# Mutating a minibinder against a DUF4242 protein

The target is a DUF4242 domain-containing protein from unclassified Dyadobacter.

Target sequence: MKHFILNAALDGAGIQENYNGEFLNPDELLLCQKIVEDLKMWISRYQKEICNEDIDYLMVCDNEREGICIARKLKNELQHVRIEYLSDILMIEIY

Starting binder: QRMSKKELQKFLEEAVERAKEIEKKIKELDGPKGEFLKNRFNRFKKNLKKIIEKALESGDVDSEKIKKAIEFLSQ

The predicted pose of the binder on its target:
Amino acid sequence: MKHFILNAALDGAGIQENYNGEFLNPDELLLCQKIVEDLKMWISRYQKEICNEDIDYLMVCDNEREGICIARKLKNELQHVRIEYLSDILMIEIY
Amino acid sequence: QRMSKKELQKFLEEAVERAKEIEKKIKELDGPKGEFLKNRFNRFKKNLKKIIEKALESGDVDSEKIKKAIEFLSQ
Repeated sequence: MKHFILNAALDGAGIQENYNGEFLNPDELLLCQKIVEDLKMWISRYQKEICNEDIDYLMVCDNEREGICIARKLKNELQHVRIEYLSDILMIEIY
Repeated sequence: QRMSKKELQKFLEEAVERAKEIEKKIKELDGPKGEFLKNRFNRFKKNLKKIIEKALESGDVDSEKIKKAIEFLSQ
């Protein structure tokens, strides 16, 4: 069973296989285009925030809700996989 | 979508409760996977503490549960 982590850290955001895996290219995951676009936009918001000297905590919290939503979409589209959402403020398994 | 103040307070309170549950589970983990998760959890506590402190300073949240969370997250 594959294990994907949707990682939402301020020092790097993306999707990875297993805890120590490299970030994967969303285009290579055989997902529908809408989910790929949502994932890319979500990742880009974290990447923009990494460069900020004074982190916008409201943006981080708002992005957490969207990240969980994306993780649920991944779970629904990818059969027989384990999905975890890991961020700087949440660590949850998606069932 | 932008969280309301009520939604933000509930979200942060739930994050603190989840952090307490995660701490109990992580203490039982061994090996390189366990070290990865313990290090991630330490960053998680530090960052959650910063977010809660900013939310309290701005007045966006006002909860005794959240105010007490600072002590837990400082450990």

All structures and outcomes here are computed predictions, not laboratory measurements.

## The N-terminal region and helix 2

What does Q1N/K50R do to the starting binder?

The modelled interaction stays about level, so neither mutation is kept. Binder N1 gains a backbone hydrogen bond to target R65. On helix 2, R50 reaches target I55 and the N52 backbone, where lysine had no lasting partner. Extra contacts need not bring an advantage.

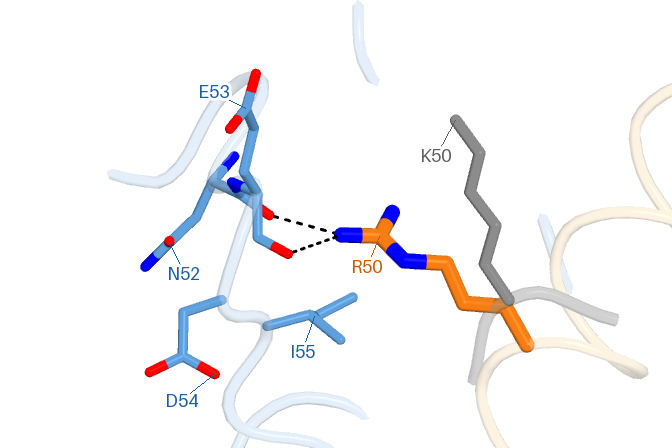
K50R beside target N52 and I55, with the old side chain gray, the new one orange and target residues blue. Throughout, dashed lines are the polar contacts of just the one model drawn; some don't hold up in repeat predictions, and the text doesn't count them.

How does L8K, on helix 1, fare?

It is predicted to bind worse and is dropped. Leucine rests against target C61, and burying a charge there is plausibly costly, but the mutant cannot be placed reliably enough to check.

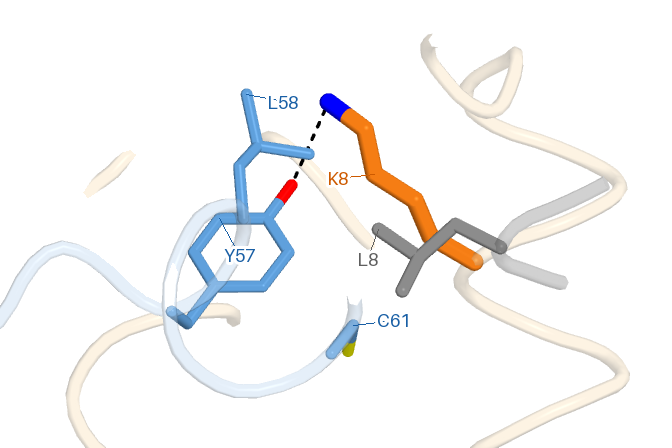
L8K with target Y57, L58 and C61.

What about L8I/A55E?

This pair underperforms in silico, leaving the start as the running best. Binder L8 and A55 originally touch target C61 and Y57, respectively. Altered branching or added charge could spoil that fit, though the new binding geometry is uncertain.

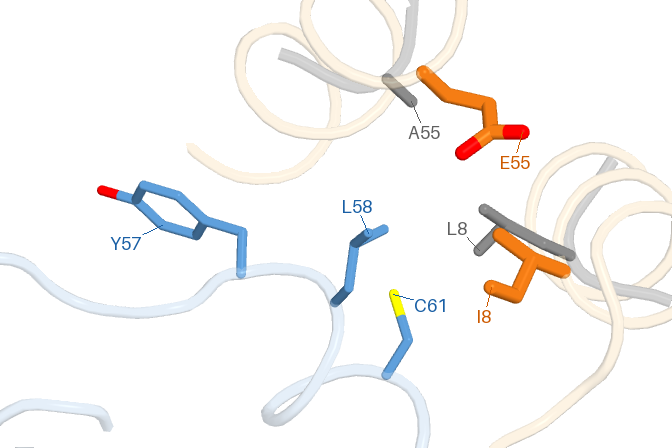
L8I/A55E with target Y57, L58 and C61.

What follows from Q1N/L48Q?

The modelled interaction gets stronger, making this the running best. Leucine 48 merely leaned on target I89, whereas glutamine hydrogen-bonds to that residue's backbone, and its own backbone bonds to that of target D88. Binder N1 again reaches target R65. Since Q1N brought no gain alongside K50R, L48Q is the likelier contributor, though it is not tested alone.

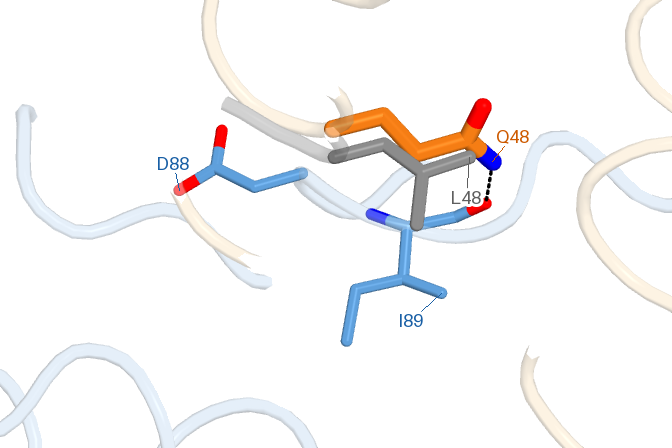
L48Q beside target D88 and I89.

Does F36Y, on helix 2, make a difference?

The design is predicted to bind better, and Y36 is carried forward. Both rings lie against target Y19, while nearby binder R40 gains packing with target L86 and M91. The hydroxyl has no evident hydrogen-bond partner, so the benefit may be indirect.

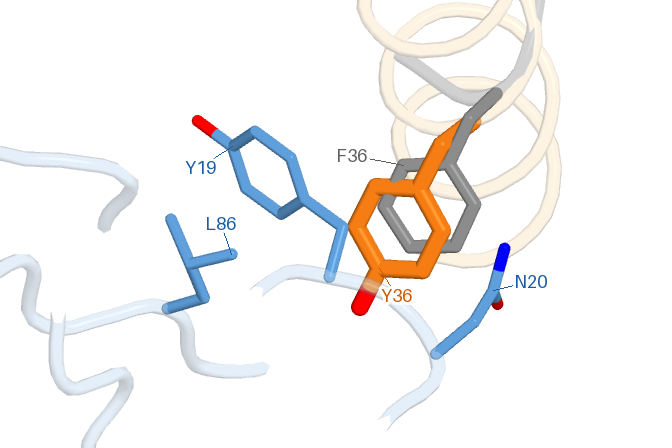
F36Y near target Y19, N20 and L86.

## Helices 1 and 2 along target residues 88 to 92

What happens with F11W/D60V?

The modelled interaction gets much weaker, and both are discarded. Binder F11 sits among target C61, E64, I89 and L90; tryptophan misses I89, perhaps because its larger ring fits poorly. In the binder's loop, D60 only grazed target L58, and valine finds no regular partner. Either mutation could contribute.

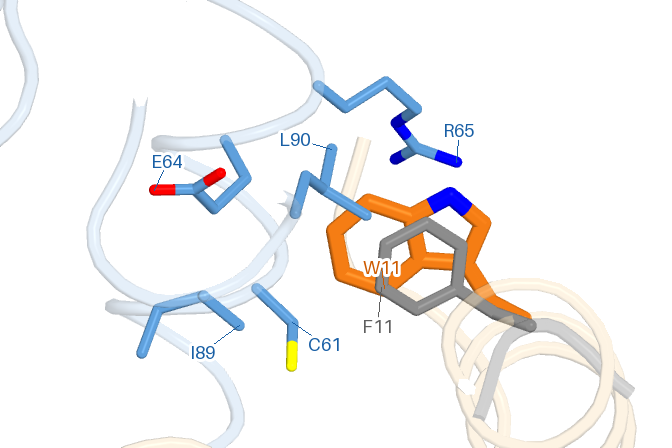
F11W among target C61, E64, I89 and L90.

How does R18E/F44M compare with the running best?

It outperforms it by a wide margin in silico and takes its place. Methionine covers the same target stretch as phenylalanine, D88 to M91, and its flexibility may let neighbors settle: binder N47 now bonds to the target D88 backbone, and binder Q48 packs against target I89. Position 18 stays peripheral despite its reversed charge, while binder R43 loses its salt bridge to target D11. The credit cannot be divided between the mutations.

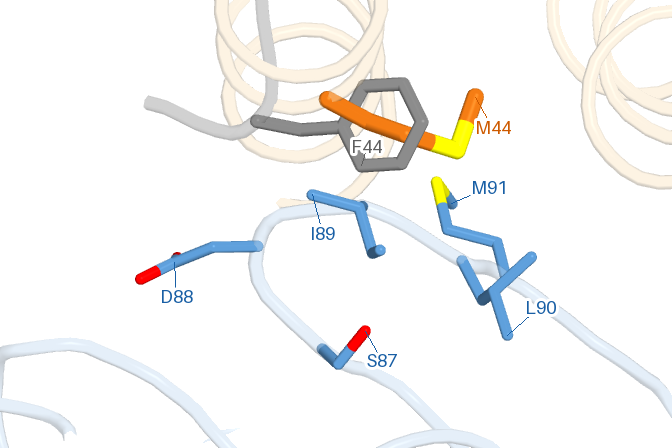
F44M against target D88, I89, L90 and M91.

What does K10E/A15M do on helix 1?

Predicted binding hardly moves, and the pair is not kept. Methionine reaches target I89 and L90, where alanine only skimmed L90, yet the added packing brings no net gain. Position 10 stays clear of the target with either charge.

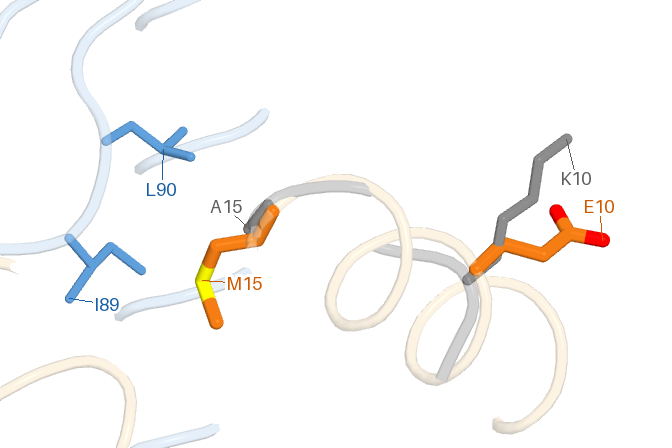
K10E/A15M with target I89 and L90.

Where does R43K/M44F lead?

To a weaker modelled interaction, so R43 and M44 stay. Lysine pairs with target D11, where arginine paired with target D88. Phenylalanine keeps methionine's neighbors, but binder N47 shifts its hydrogen bond off the target D88 backbone, and binder F41 loses target M91. This fits a preference for methionine without isolating it.

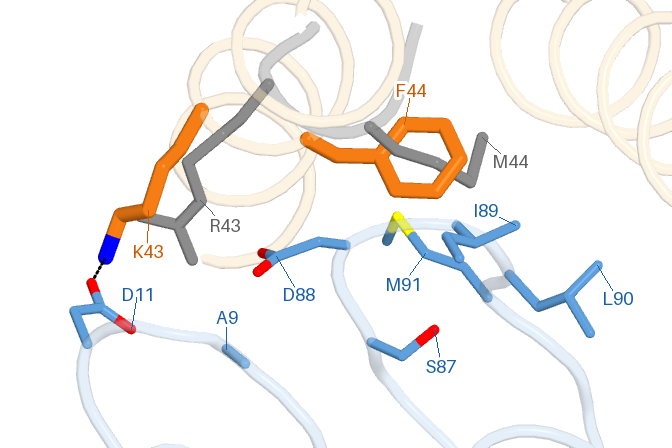
R43K/M44F near target D11 and D88 to M91.

How does the design respond to I22A/K50E/K54M?

It is predicted to bind about as well, and the running best stands. Alanine gives up most of isoleucine's contact with target M91, position 50 remains unengaged, and methionine lies on target Y57 as lysine did. That contact may need only a long side chain, without the charge.

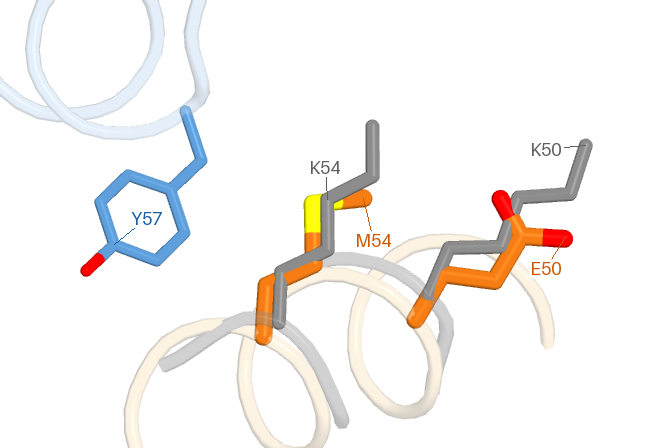
K50E/K54M with target Y57.

What comes of E18D/M44Y?

The pair underperforms badly in silico and is dropped. Position 18 remains marginal. Tyrosine spans target D88 to M91, but binder N47 again loses its bond to the target backbone, and binder E7 loses its salt bridge to target R65. A rigid ring at 44 may fit less comfortably than methionine.

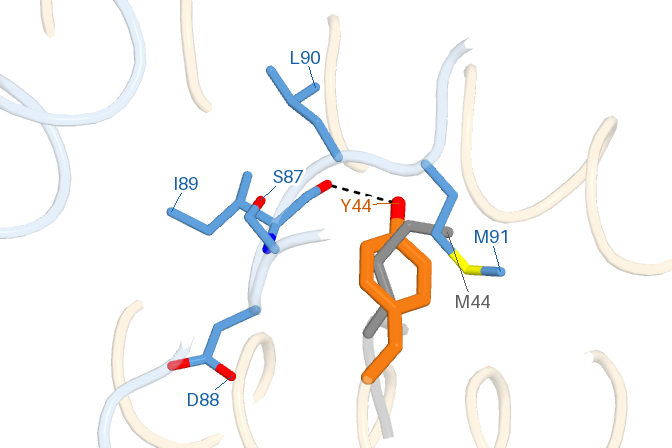
M44Y against target D88, I89, L90 and M91.

What is the effect of I22A/I52L/F72W, which spans all three helices?

Predicted binding improves, and all three join the running best. As alanine withdraws from target M91, binder I26 picks up that contact; binder L8 and E18 gain target Y57 and I92, respectively. Positions 52 and 72 have no lasting target contact before or after, so they may act by repacking the binder itself. No single mutation can be credited.

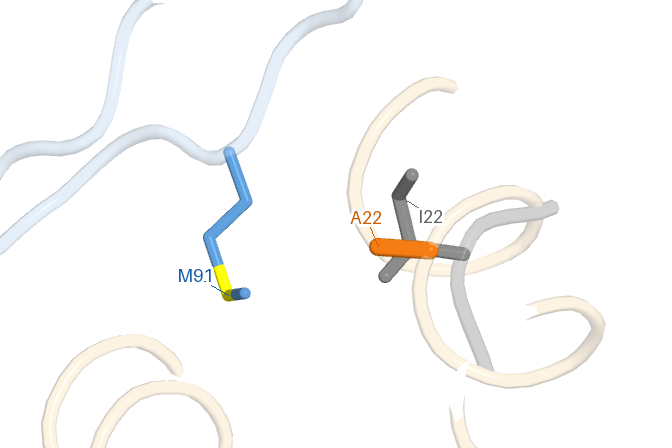
I22A beside target M91.

How does N47V fare?

The modelled interaction weakens, so asparagine stays. Valine still touches target D88, but its nonpolar side chain cannot hydrogen-bond to that residue's backbone. This lone mutation suggests that the bond is useful.

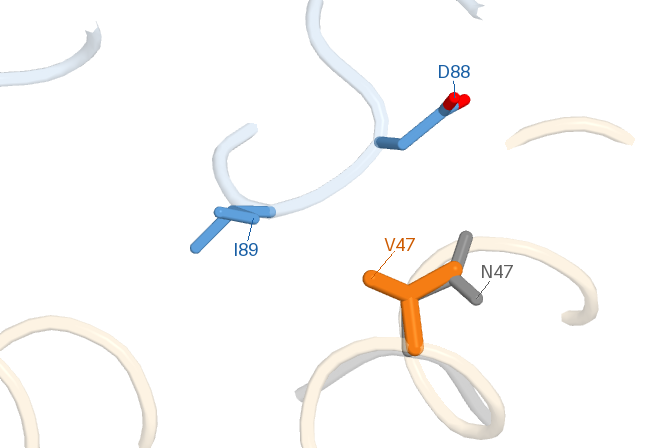
N47V beside target D88 and I89.

## The aromatic contacts and their surroundings

What does F41W do on helix 2?

It is predicted to bind worse and is set aside. Either ring touches target M91. Binder L37 and I51 gain contacts, while binder L8 loses target Y57. Extra bulk may shift the fit, but the contacts give no clear explanation.

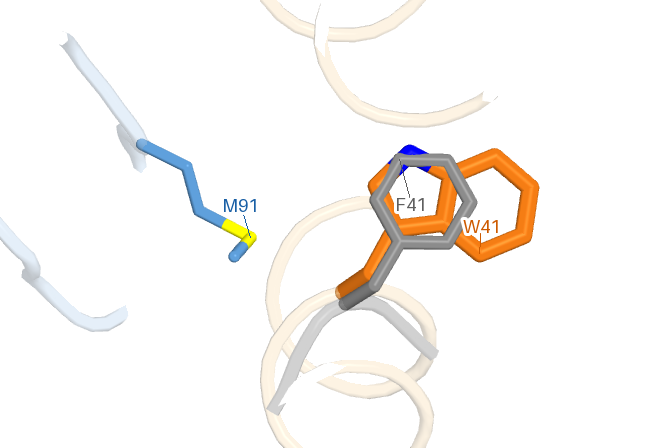
F41W beside target M91.

And F11Y, on helix 1?

The modelled interaction becomes far weaker, so F11 remains. Tyrosine keeps target C61 and L90 but loses E64. Its hydroxyl may be hard to accommodate in this largely nonpolar site, a reading consistent with the earlier step that enlarged the ring to tryptophan.

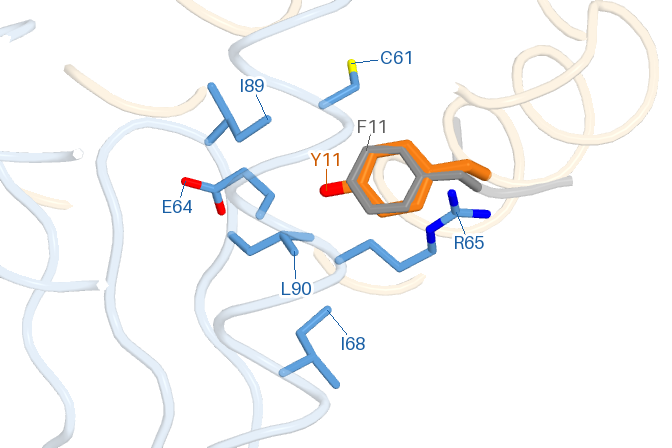
F11Y among target C61, E64, I68 and L90.

How does F41L/R43S turn out?

It underperforms in silico and is not kept. Leucine scarcely reaches target M91, which phenylalanine packed against, while position 43 only brushes target D88 before and after. Lost packing at 41 is a plausible cause, though the step does not isolate it.

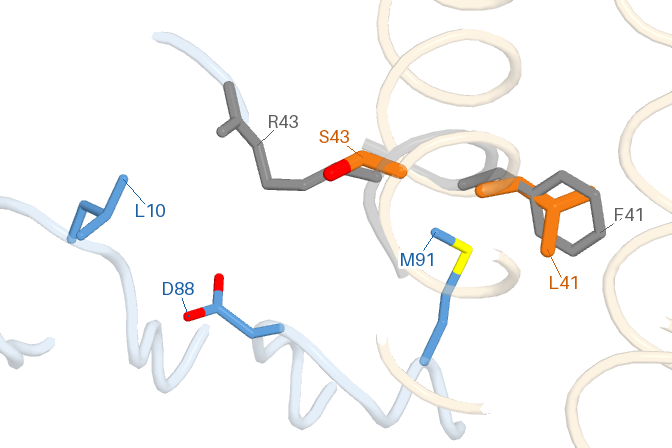
F41L/R43S with target L10, D88 and M91.

## The polar contacts

What happens with A15E/E18Q/D60L?

This variant is predicted to bind much worse and is discarded. Glutamate replaces a small alanine and presses a charge against nonpolar target I89 and L90. Position 18 keeps its contact with target I92, while leucine 60 trades aspartate's hydrogen bond to target Y57 for packing on target L58. Both the charge and the missing bond could be costly.

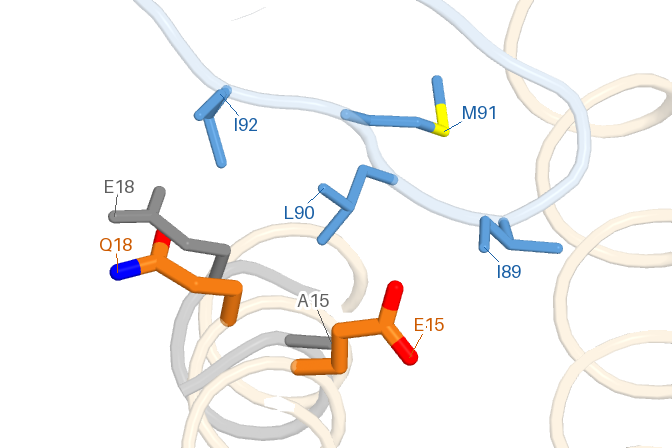
A15E/E18Q along target I89 to I92.

What does Q48G change?

The modelled interaction weakens sharply, and Q48 is retained. Glycine makes a backbone hydrogen bond with target I89 but cannot replace glutamine's packing there, and binder contacts with target Y57, M91 and I92 also shift or vanish. Glycine may additionally loosen helix 2.

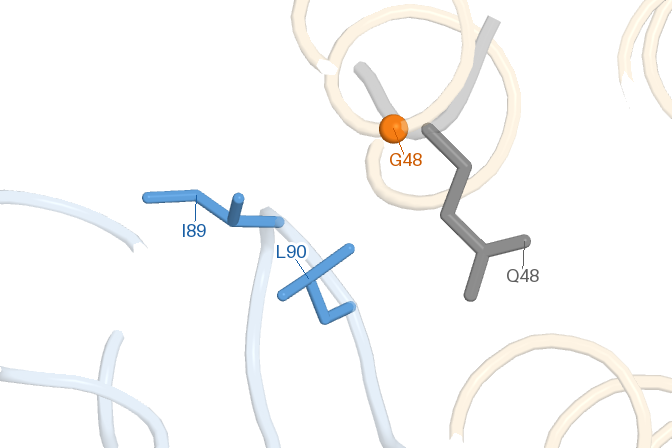
Q48G beside target I89 and L90.

How does R2K/F41Q/N47G compare?

It heavily underperforms the running best in silico and is dropped. Lysine lacks arginine's salt bridges to target D56 and D62 and its packing on target L58. Glutamine hardly meets target M91, and glycine gives up the bond to the target D88 backbone. These simultaneous losses cannot be ranked.

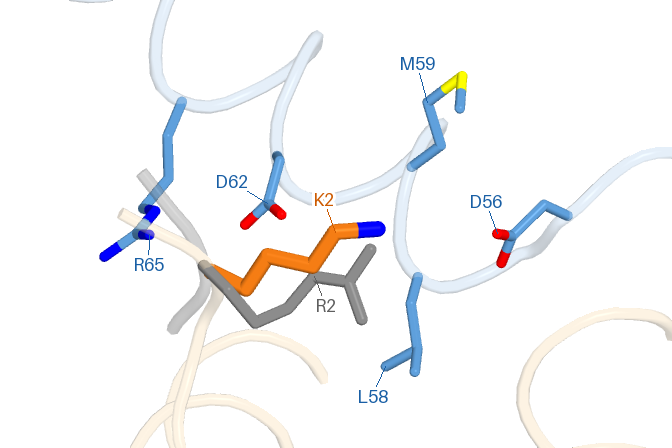
R2K near target D56, L58, D62 and R65.

## The whole interface

The best design carries Q1N/R18E/I22A/F36Y/F44M/L48Q/I52L/F72W. It is predicted to bind far better than the start, with a confidently modelled interface.

Final binder: NRMSKKELQKFLEEAVEEAKEAEKKIKELDGPKGEYLKNRFNRMKKNQKKILEKALESGDVDSEKIKKAIEWLSQ

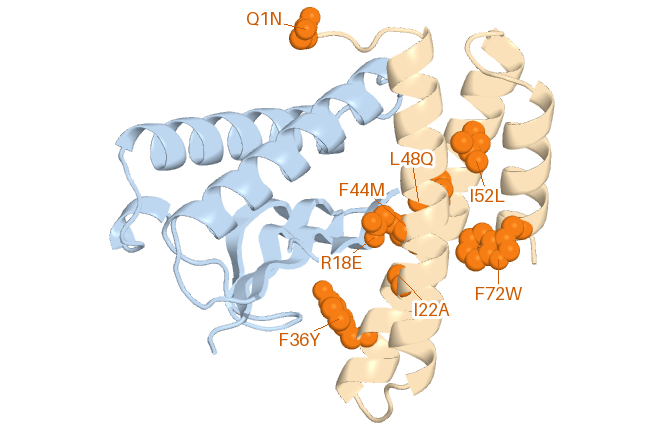
The final complex, with the target pale blue, the binder pale orange and mutated side chains as orange spheres.

Along target D88 to M91, the predictions favor nonpolar packing combined with hydrogen bonds to the backbone. The binder supplies these through flexible M44, medium-sized aromatic F41 and the amides of N47 and Q48, although the evidence for methionine comes from paired mutations.

Around target C61, they favor leucine at binder position 8 and phenylalanine at 11, while against target Y19 they prefer tyrosine at 36. The best model also keeps salt bridges from binder R2 and E7, hydrogen bonds from binder R40, and binder I51, K54, A55, S58 and D60 around target Y57, none of them tested alone.

The predictions argue against larger rings at binder positions 11 and 41, valine at 47 and glycine at 48. Less certainly, they disfavor aromatics at 44 and charges facing nonpolar target surface at 8, 15 or 55.